The target is an F5/8 type C domain-containing protein from Scleractinia, the stony corals, and the sequence here may be a single domain of it.

Target sequence: MQSGKIRDNQLTASSHAKHFEAFKARLHGQSCWRSVQNDTGEFLEINFSSQKTYVNGISTQGDPQADNWTQQYYVAYYWGSVWKNLTQAYIEDVKIFQGNWDRTSTIIHPLEQRFYATAVRIYPLKWHGNIALRLELYSC

The site is a patch of strands and neighbouring loops, facing the two helices of a 65-residue minibinder.

Starting binder: NNLLSGNYGSNPTFEDKKAMLELQIREAEQKAIEHPDDAAYYLGMAALTRRELASLERRHAEAQQ

Co-folded model of the target and the binder:
Amino acid sequence: MQSGKIRDNQLTASSHAKHFEAFKARLHGQSCWRSVQNDTGEFLEINFSSQKTYVNGISTQGDPQADNWTQQYYVAYYWGSVWKNLTQAYIEDVKIFQGNWDRTSTIIHPLEQRFYATAVRIYPLKWHGNIALRLELYSC
Amino acid sequence: NNLLSGNYGSNPTFEDKKAMLELQIREAEQKAIEHPDDAAYYLGMAALTRRELASLERRHAEAQQ
Repeated sequence: MQSGKIRDNQLTASSHAKHFEAFKARLHGQSCWRSVQNDTGEFLEINFSSQKTYVNGISTQGDPQADNWTQQYYVAYYWGSVWKNLTQAYIEDVKIFQGNWDRTSTIIHPLEQRFYATAVRIYPLKWHGNIALRLELYSC
Repeated sequence: NNLLSGNYGSNPTFEDKKAMLELQIREAEQKAIEHPDDAAYYLGMAALTRRELASLERRHAEAQQ
């Protein structure tokens, strides 16, 4: 299982609450990323430093210290010099992922459509409490 | 804005959570069949999800004692 090699400077976000910076969003960590506001359009980004990466799966966890978790999200990826939304096959509707329901459970999605990317963004759509994420990408 | 948190009957029930994890396991195993060159990655995801399901079931059983 390829995981855990993302450096702190490879994790960025649209915003972050004080003490909840993007680099704290490591799966199984003791903290998490939280956005400054609870709005759609906020995102957590993983940048592979221009390395082409084939993404097979995504896992998420909530805030380990308080009742904050992301319940649904969608995914965008940077490939071919553009950002693309990950869609359901055939119909081009954006794929909505069912995410977390508590602080600690790991929810793992094997991808229907795998993709190459040099960067990936997770966009929360629904949440309990505040937007919060811990994240891992599965790649080869 | 908790409106978007889907206050849909409060949190999902144990049975809802169990069903969702079981679905994720089935999907991972199906992907392993569909993509034999990547089967190890998908079977690994299924195994991790089985561990999560076992943990969920254990916590549920303990809470009922």

Every structure and binding outcome here comes from computation, not experiment. Each variant carries one or two replacements in the binder and is compared with the current lead, initially the starting design.

Q: Is the Glu52→Arg variant predicted to retain less affinity for the target than the current lead?

A: Yes, far less. Glu52, in helix 2, lies against the target's Ser105 and Thr106 and hydrogen-bonds to the Thr106 backbone. With arginine, no reliable bound arrangement emerges, suggesting that a longer, positive side chain cannot take over this role.

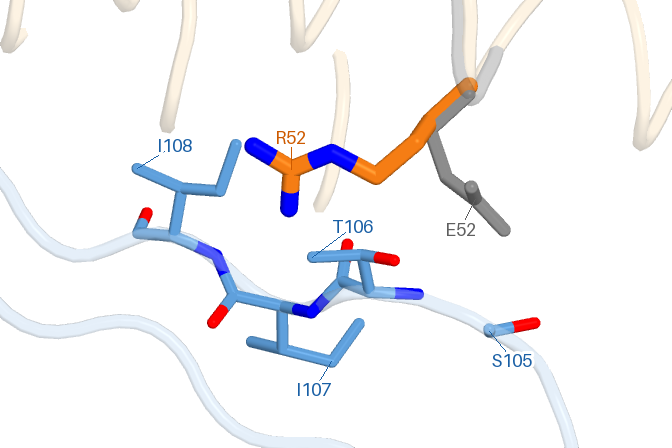
Glu52→Arg overlaid on the earlier design's pose, with the old side chain gray, the new one orange and target residues, including Ser105 and Thr106, blue. Dashes in these pictures mark polar contacts in a single prediction; the text goes by what most predictions agree on, which may be fewer bonds.

Q: Predict the outcome of His35→Asn on complex formation.

A: Complex formation is predicted to be about unchanged. In the loop between the helices, His35 both rests on the target's Arg114 and hydrogen-bonds to it. Asparagine keeps only the bond, so the ring's packing seems dispensable.

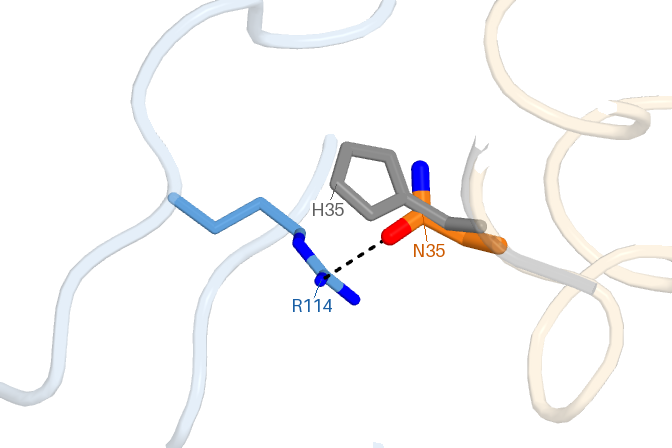
His35→Asn beside the target's Arg114.

Q: I would be grateful to learn whether the Glu52→Trp variant is expected to keep, gain or lose binding.

A: It is likely to lose a great deal. Again the model cannot place the binder with confidence. Tryptophan and arginine are both bulky and lack a carboxylate, so the target's Ser105 and Thr106 probably suit a smaller hydrogen-bond acceptor.

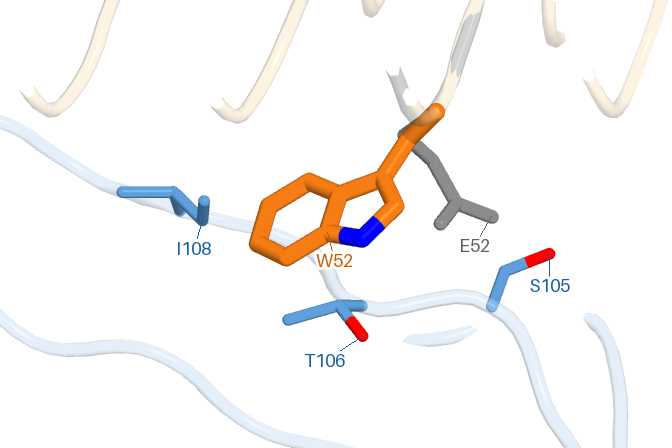
Glu52→Trp overlaid on the earlier design's pose, near the target's Ser105, Thr106 and Ile108.

Q: Explain whether the Leu4→Asn/Met45→Ala variant gains or loses predicted affinity.

A: It loses predicted affinity. Position 4, in the N-terminal loop, makes no lasting contact either way. Met45, in helix 2, spans the target's Asn56, Gly57, Ile108, Pro110 and Tyr138, whereas alanine reaches only Pro110, and the binder shifts. Lost nonpolar packing is the likely cause, though neither replacement is tested alone.

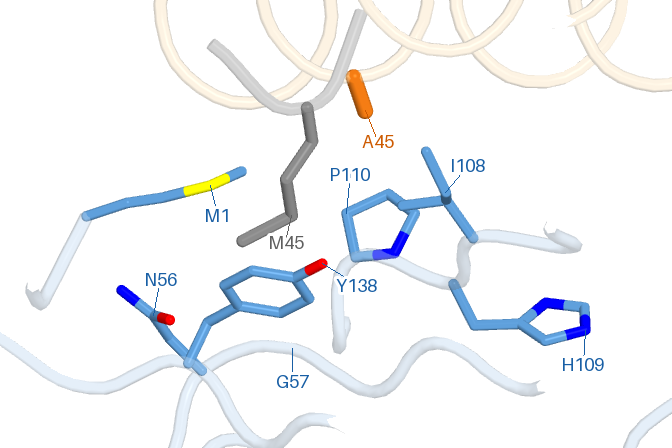
Met45→Ala among the target's Asn56, Gly57, Ile108, Pro110 and Tyr138.

Q: Does the Leu48→Ile variant retain less affinity than the current lead in the model?

A: No, it is predicted to retain about the same. Both side chains reach from helix 2 to the target's Ile108, and isoleucine also meets its Met1. Their similar size and nonpolar character probably make them interchangeable.

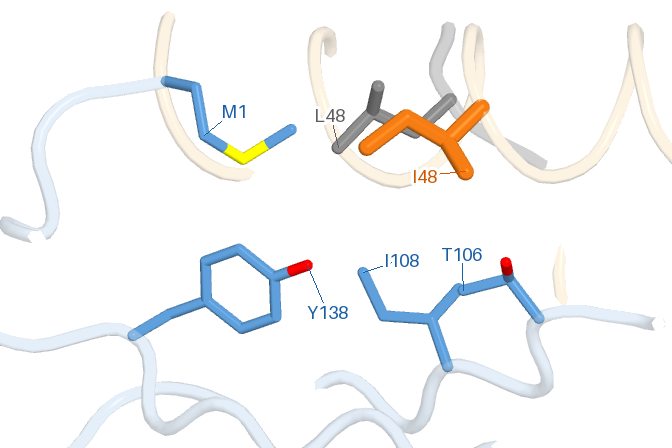
Leu48→Ile near the target's Met1 and Ile108.

Q: Predict how Lys31→Arg affects complex formation.

A: Complex formation is predicted to be favoured, and this variant becomes the current lead. Lys31, in helix 1, leans on the target's Glu112 and hydrogen-bonds to its backbone. Arginine keeps the packing without the bond, so the contacts do not explain the gain.

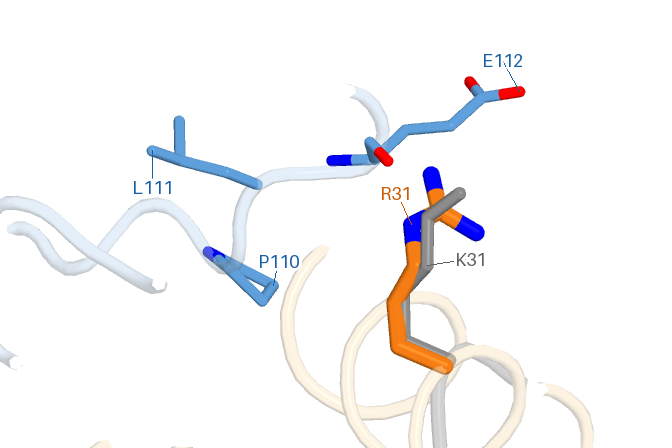
Lys31→Arg beside the target's Pro110, Leu111 and Glu112.

Q: Is the Asn7→Tyr variant expected to keep, gain or lose binding?

A: It is likely to keep it. Asn7, in the N-terminal loop, has no regular partner, and tyrosine only grazes the target's Gln72 and Gln98, apparently too lightly to matter.

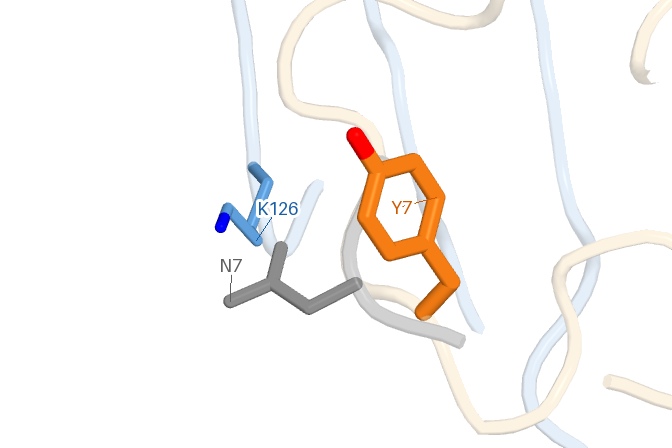
Asn7→Tyr with the target's Lys126.

Q: Explain whether the Gln24→Asn/Leu48→Phe variant gains or loses affinity in the model.

A: It loses predicted affinity. Asparagine in helix 1 preserves glutamine's hydrogen bond to the backbone of the target's Ile108. Phenylalanine in helix 2 still touches Ile108 but trades Tyr138 for Thr106. The binder moves, and its Tyr42 loses contact with the target's Leu111 and Arg114. Either the shorter amide or the larger ring could be responsible.

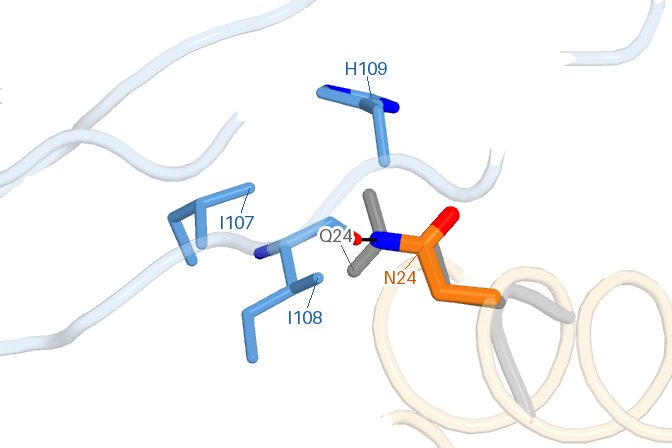
Gln24→Asn next to the target's Ile107, Ile108 and His109.

Q: Is the Leu21→Ser variant predicted to retain less affinity than the current lead?

A: Yes, it retains less in the model. Leu21, in helix 1, sits against the target's Trp101, which small, polar serine scarcely reaches. The binder's Glu52 also loses its packing on the target's Ser105. The tryptophan ring probably needs a substantial nonpolar partner.

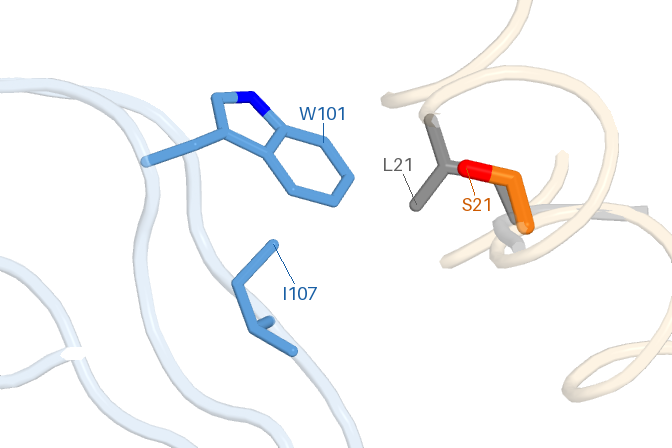
Leu21→Ser beside the target's Trp101 and Ile107.

Q: Predict the outcome of Pro12→Ile/Arg59→Tyr on complex formation.

A: Complex formation is predicted to be strongly disfavoured. Pro12, in the loop before helix 1, rests on the target's Trp101, while Arg59, in helix 2, brushes its Asp102 and Ser105. Neither new residue holds a contact, and the binder's Gln24 loses its bond to the target's Ile108 backbone. Losing proline's rigid ring, the positive charge near Asp102, or both could account for this.

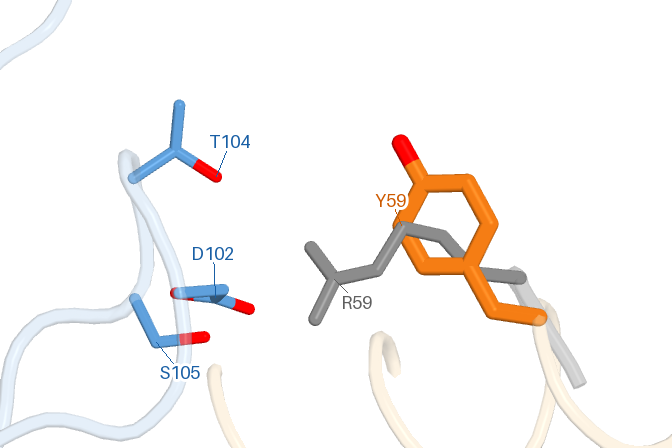
Arg59→Tyr near the target's Asp102, Thr104 and Ser105.

Q: I would be grateful to learn whether the Arg31→Phe variant is expected to keep, gain or lose binding.

A: It is likely to gain binding, and becomes the current lead. Arginine packs only against the target's Glu112, while phenylalanine covers Pro110 and Leu111 too. The backbone of the binder's Ser10 also gains a hydrogen bond to the target's Gln71. The progression from lysine through arginine to phenylalanine suggests that a broad, flat side chain matters more here than charge.

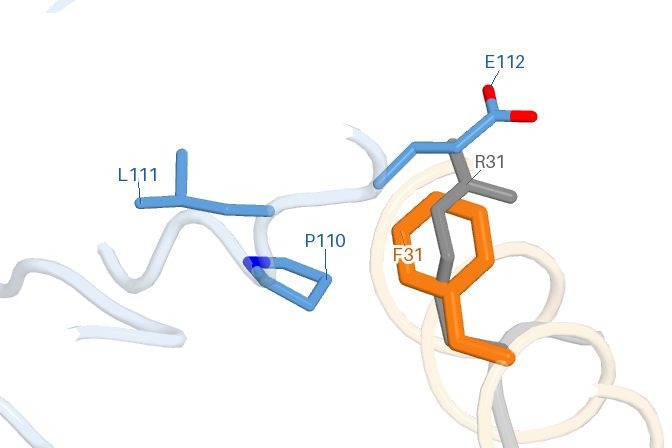
Arg31→Phe alongside the target's Pro110, Leu111 and Glu112.

Q: Explain whether the Ser10→Thr variant gains or loses predicted affinity.

A: Neither; predicted affinity is roughly conserved. Threonine in this loop position gives up the backbone hydrogen bond to the target's Gln71, so that bond seems to contribute little.

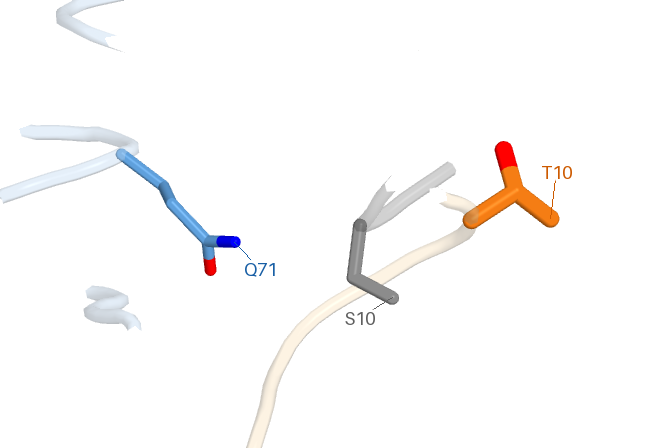
Ser10→Thr near the target's Gln71.

Q: Is the Leu3→Phe/Tyr41→Gln variant predicted to retain less affinity than the current lead?

A: No, it is predicted to hold more, and becomes the current lead. In the N-terminal loop, phenylalanine settles on the target's Gln98, where leucine had no stable contact. In helix 2, tyrosine's packing on the target's Cys140 gives way to glutamine's hydrogen bonds with Asn56 and the Ser139 backbone. An amide plausibly suits these polar groups, but the credit cannot be divided between the replacements.

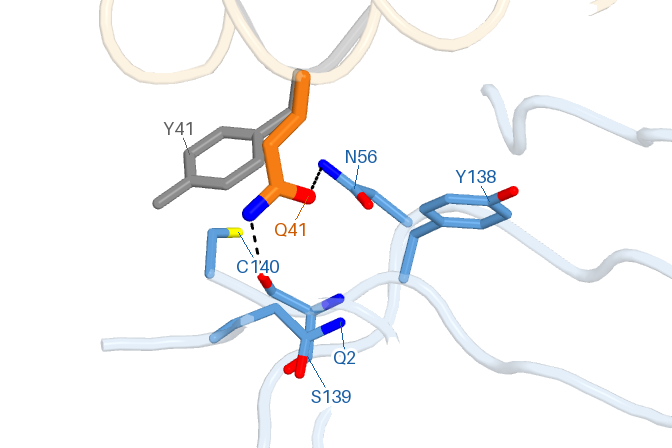
Tyr41→Gln among the target's Asn56, Ser139 and Cys140.

Q: Predict how Ser55→Arg affects complex formation.

A: It is predicted to leave complex formation essentially unaffected. Ser55, in helix 2, has no consistent partner, while arginine packs against and hydrogen-bonds to the target's Thr104. The cost of ordering a long, flexible side chain may offset those contacts.

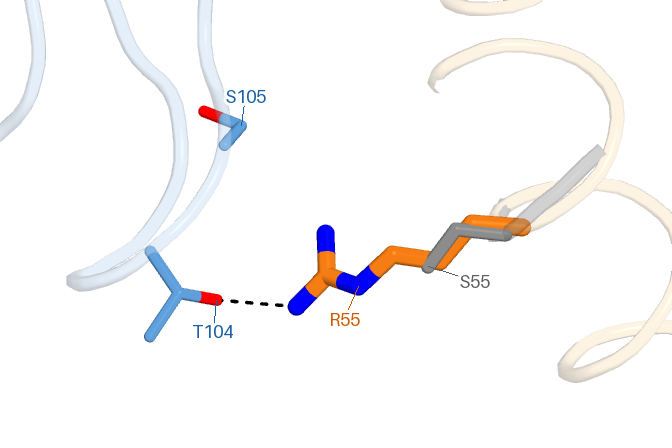
Ser55→Arg beside the target's Thr104 and Ser105.

Q: Is the Pro36→Gly variant expected to keep, gain or lose binding?

A: It is likely to keep it. Neither residue engages the target from the loop between the helices. The binder's nearby Asp38 gains a hydrogen bond to the target's Asn56, without evident benefit.

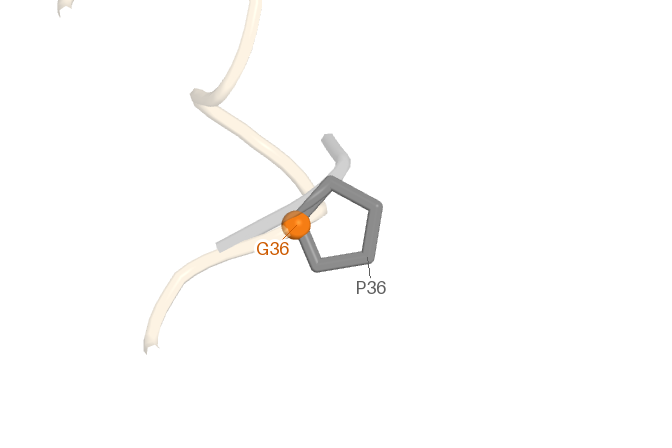
Pro36→Gly, with no target residue close enough to be drawn.

Q: Explain whether the Gly9→Pro/Ser55→Arg variant gains or loses affinity in the model.

A: Neither; predicted affinity stays about level. Loop position 9 makes no persistent contact as glycine or proline. Arg55 again hydrogen-bonds to the target's Thr104, and again this appears to add little.

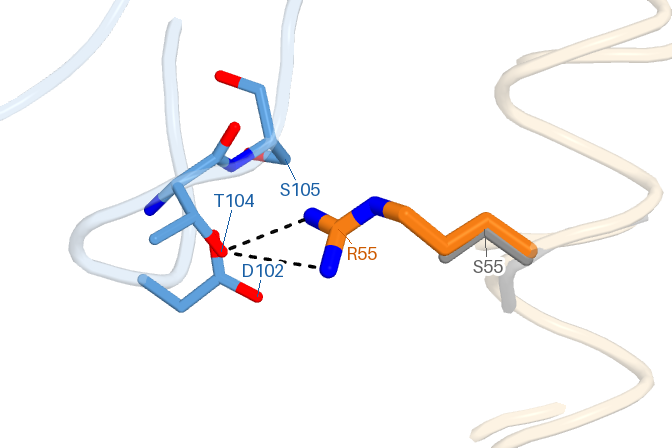
Ser55→Arg near the target's Asp102, Thr104 and Ser105.

The best design overall carries Leu3→Phe/Lys31→Phe/Tyr41→Gln. It is predicted to bind far better than the starting design, with a confidently modelled interface.

Final binder: NNFLSGNYGSNPTFEDKKAMLELQIREAEQFAIEHPDDAAQYLGMAALTRRELASLERRHAEAQQ

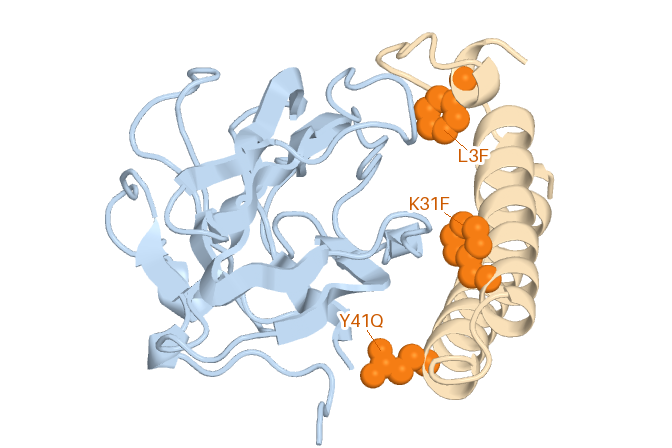
The whole final complex, with the target pale blue, the binder pale orange and side chains that differ from the start as orange spheres.

The predictions favour a binder that covers the target's nonpolar patches: leucine at binder position 21 against Trp101, phenylalanine at 31 across Pro110 to Glu112, and leucine or isoleucine at 48 against Ile108. They also favour glutamate at 52, hydrogen-bonded to the target's Ser105 and Thr106.

On the less certain evidence of paired replacements, they favour keeping the binder's Met45 over the target's Ile108, Pro110 and Tyr138, along with binder residues Pro12, Gln24 and Arg59. The last forms a salt bridge with the target's Asp102 in the final model. Phenylalanine at 3 and glutamine at 41 are favoured as a pair.

The predictions argue against bulky arginine or tryptophan at binder position 52, against shrinking the side chain at 21 and probably at 45, and against combining Asn24 with Phe48. The replacements tried at binder positions 7, 9, 10, 35, 36 and 55 make little predicted difference, even when they add a contact.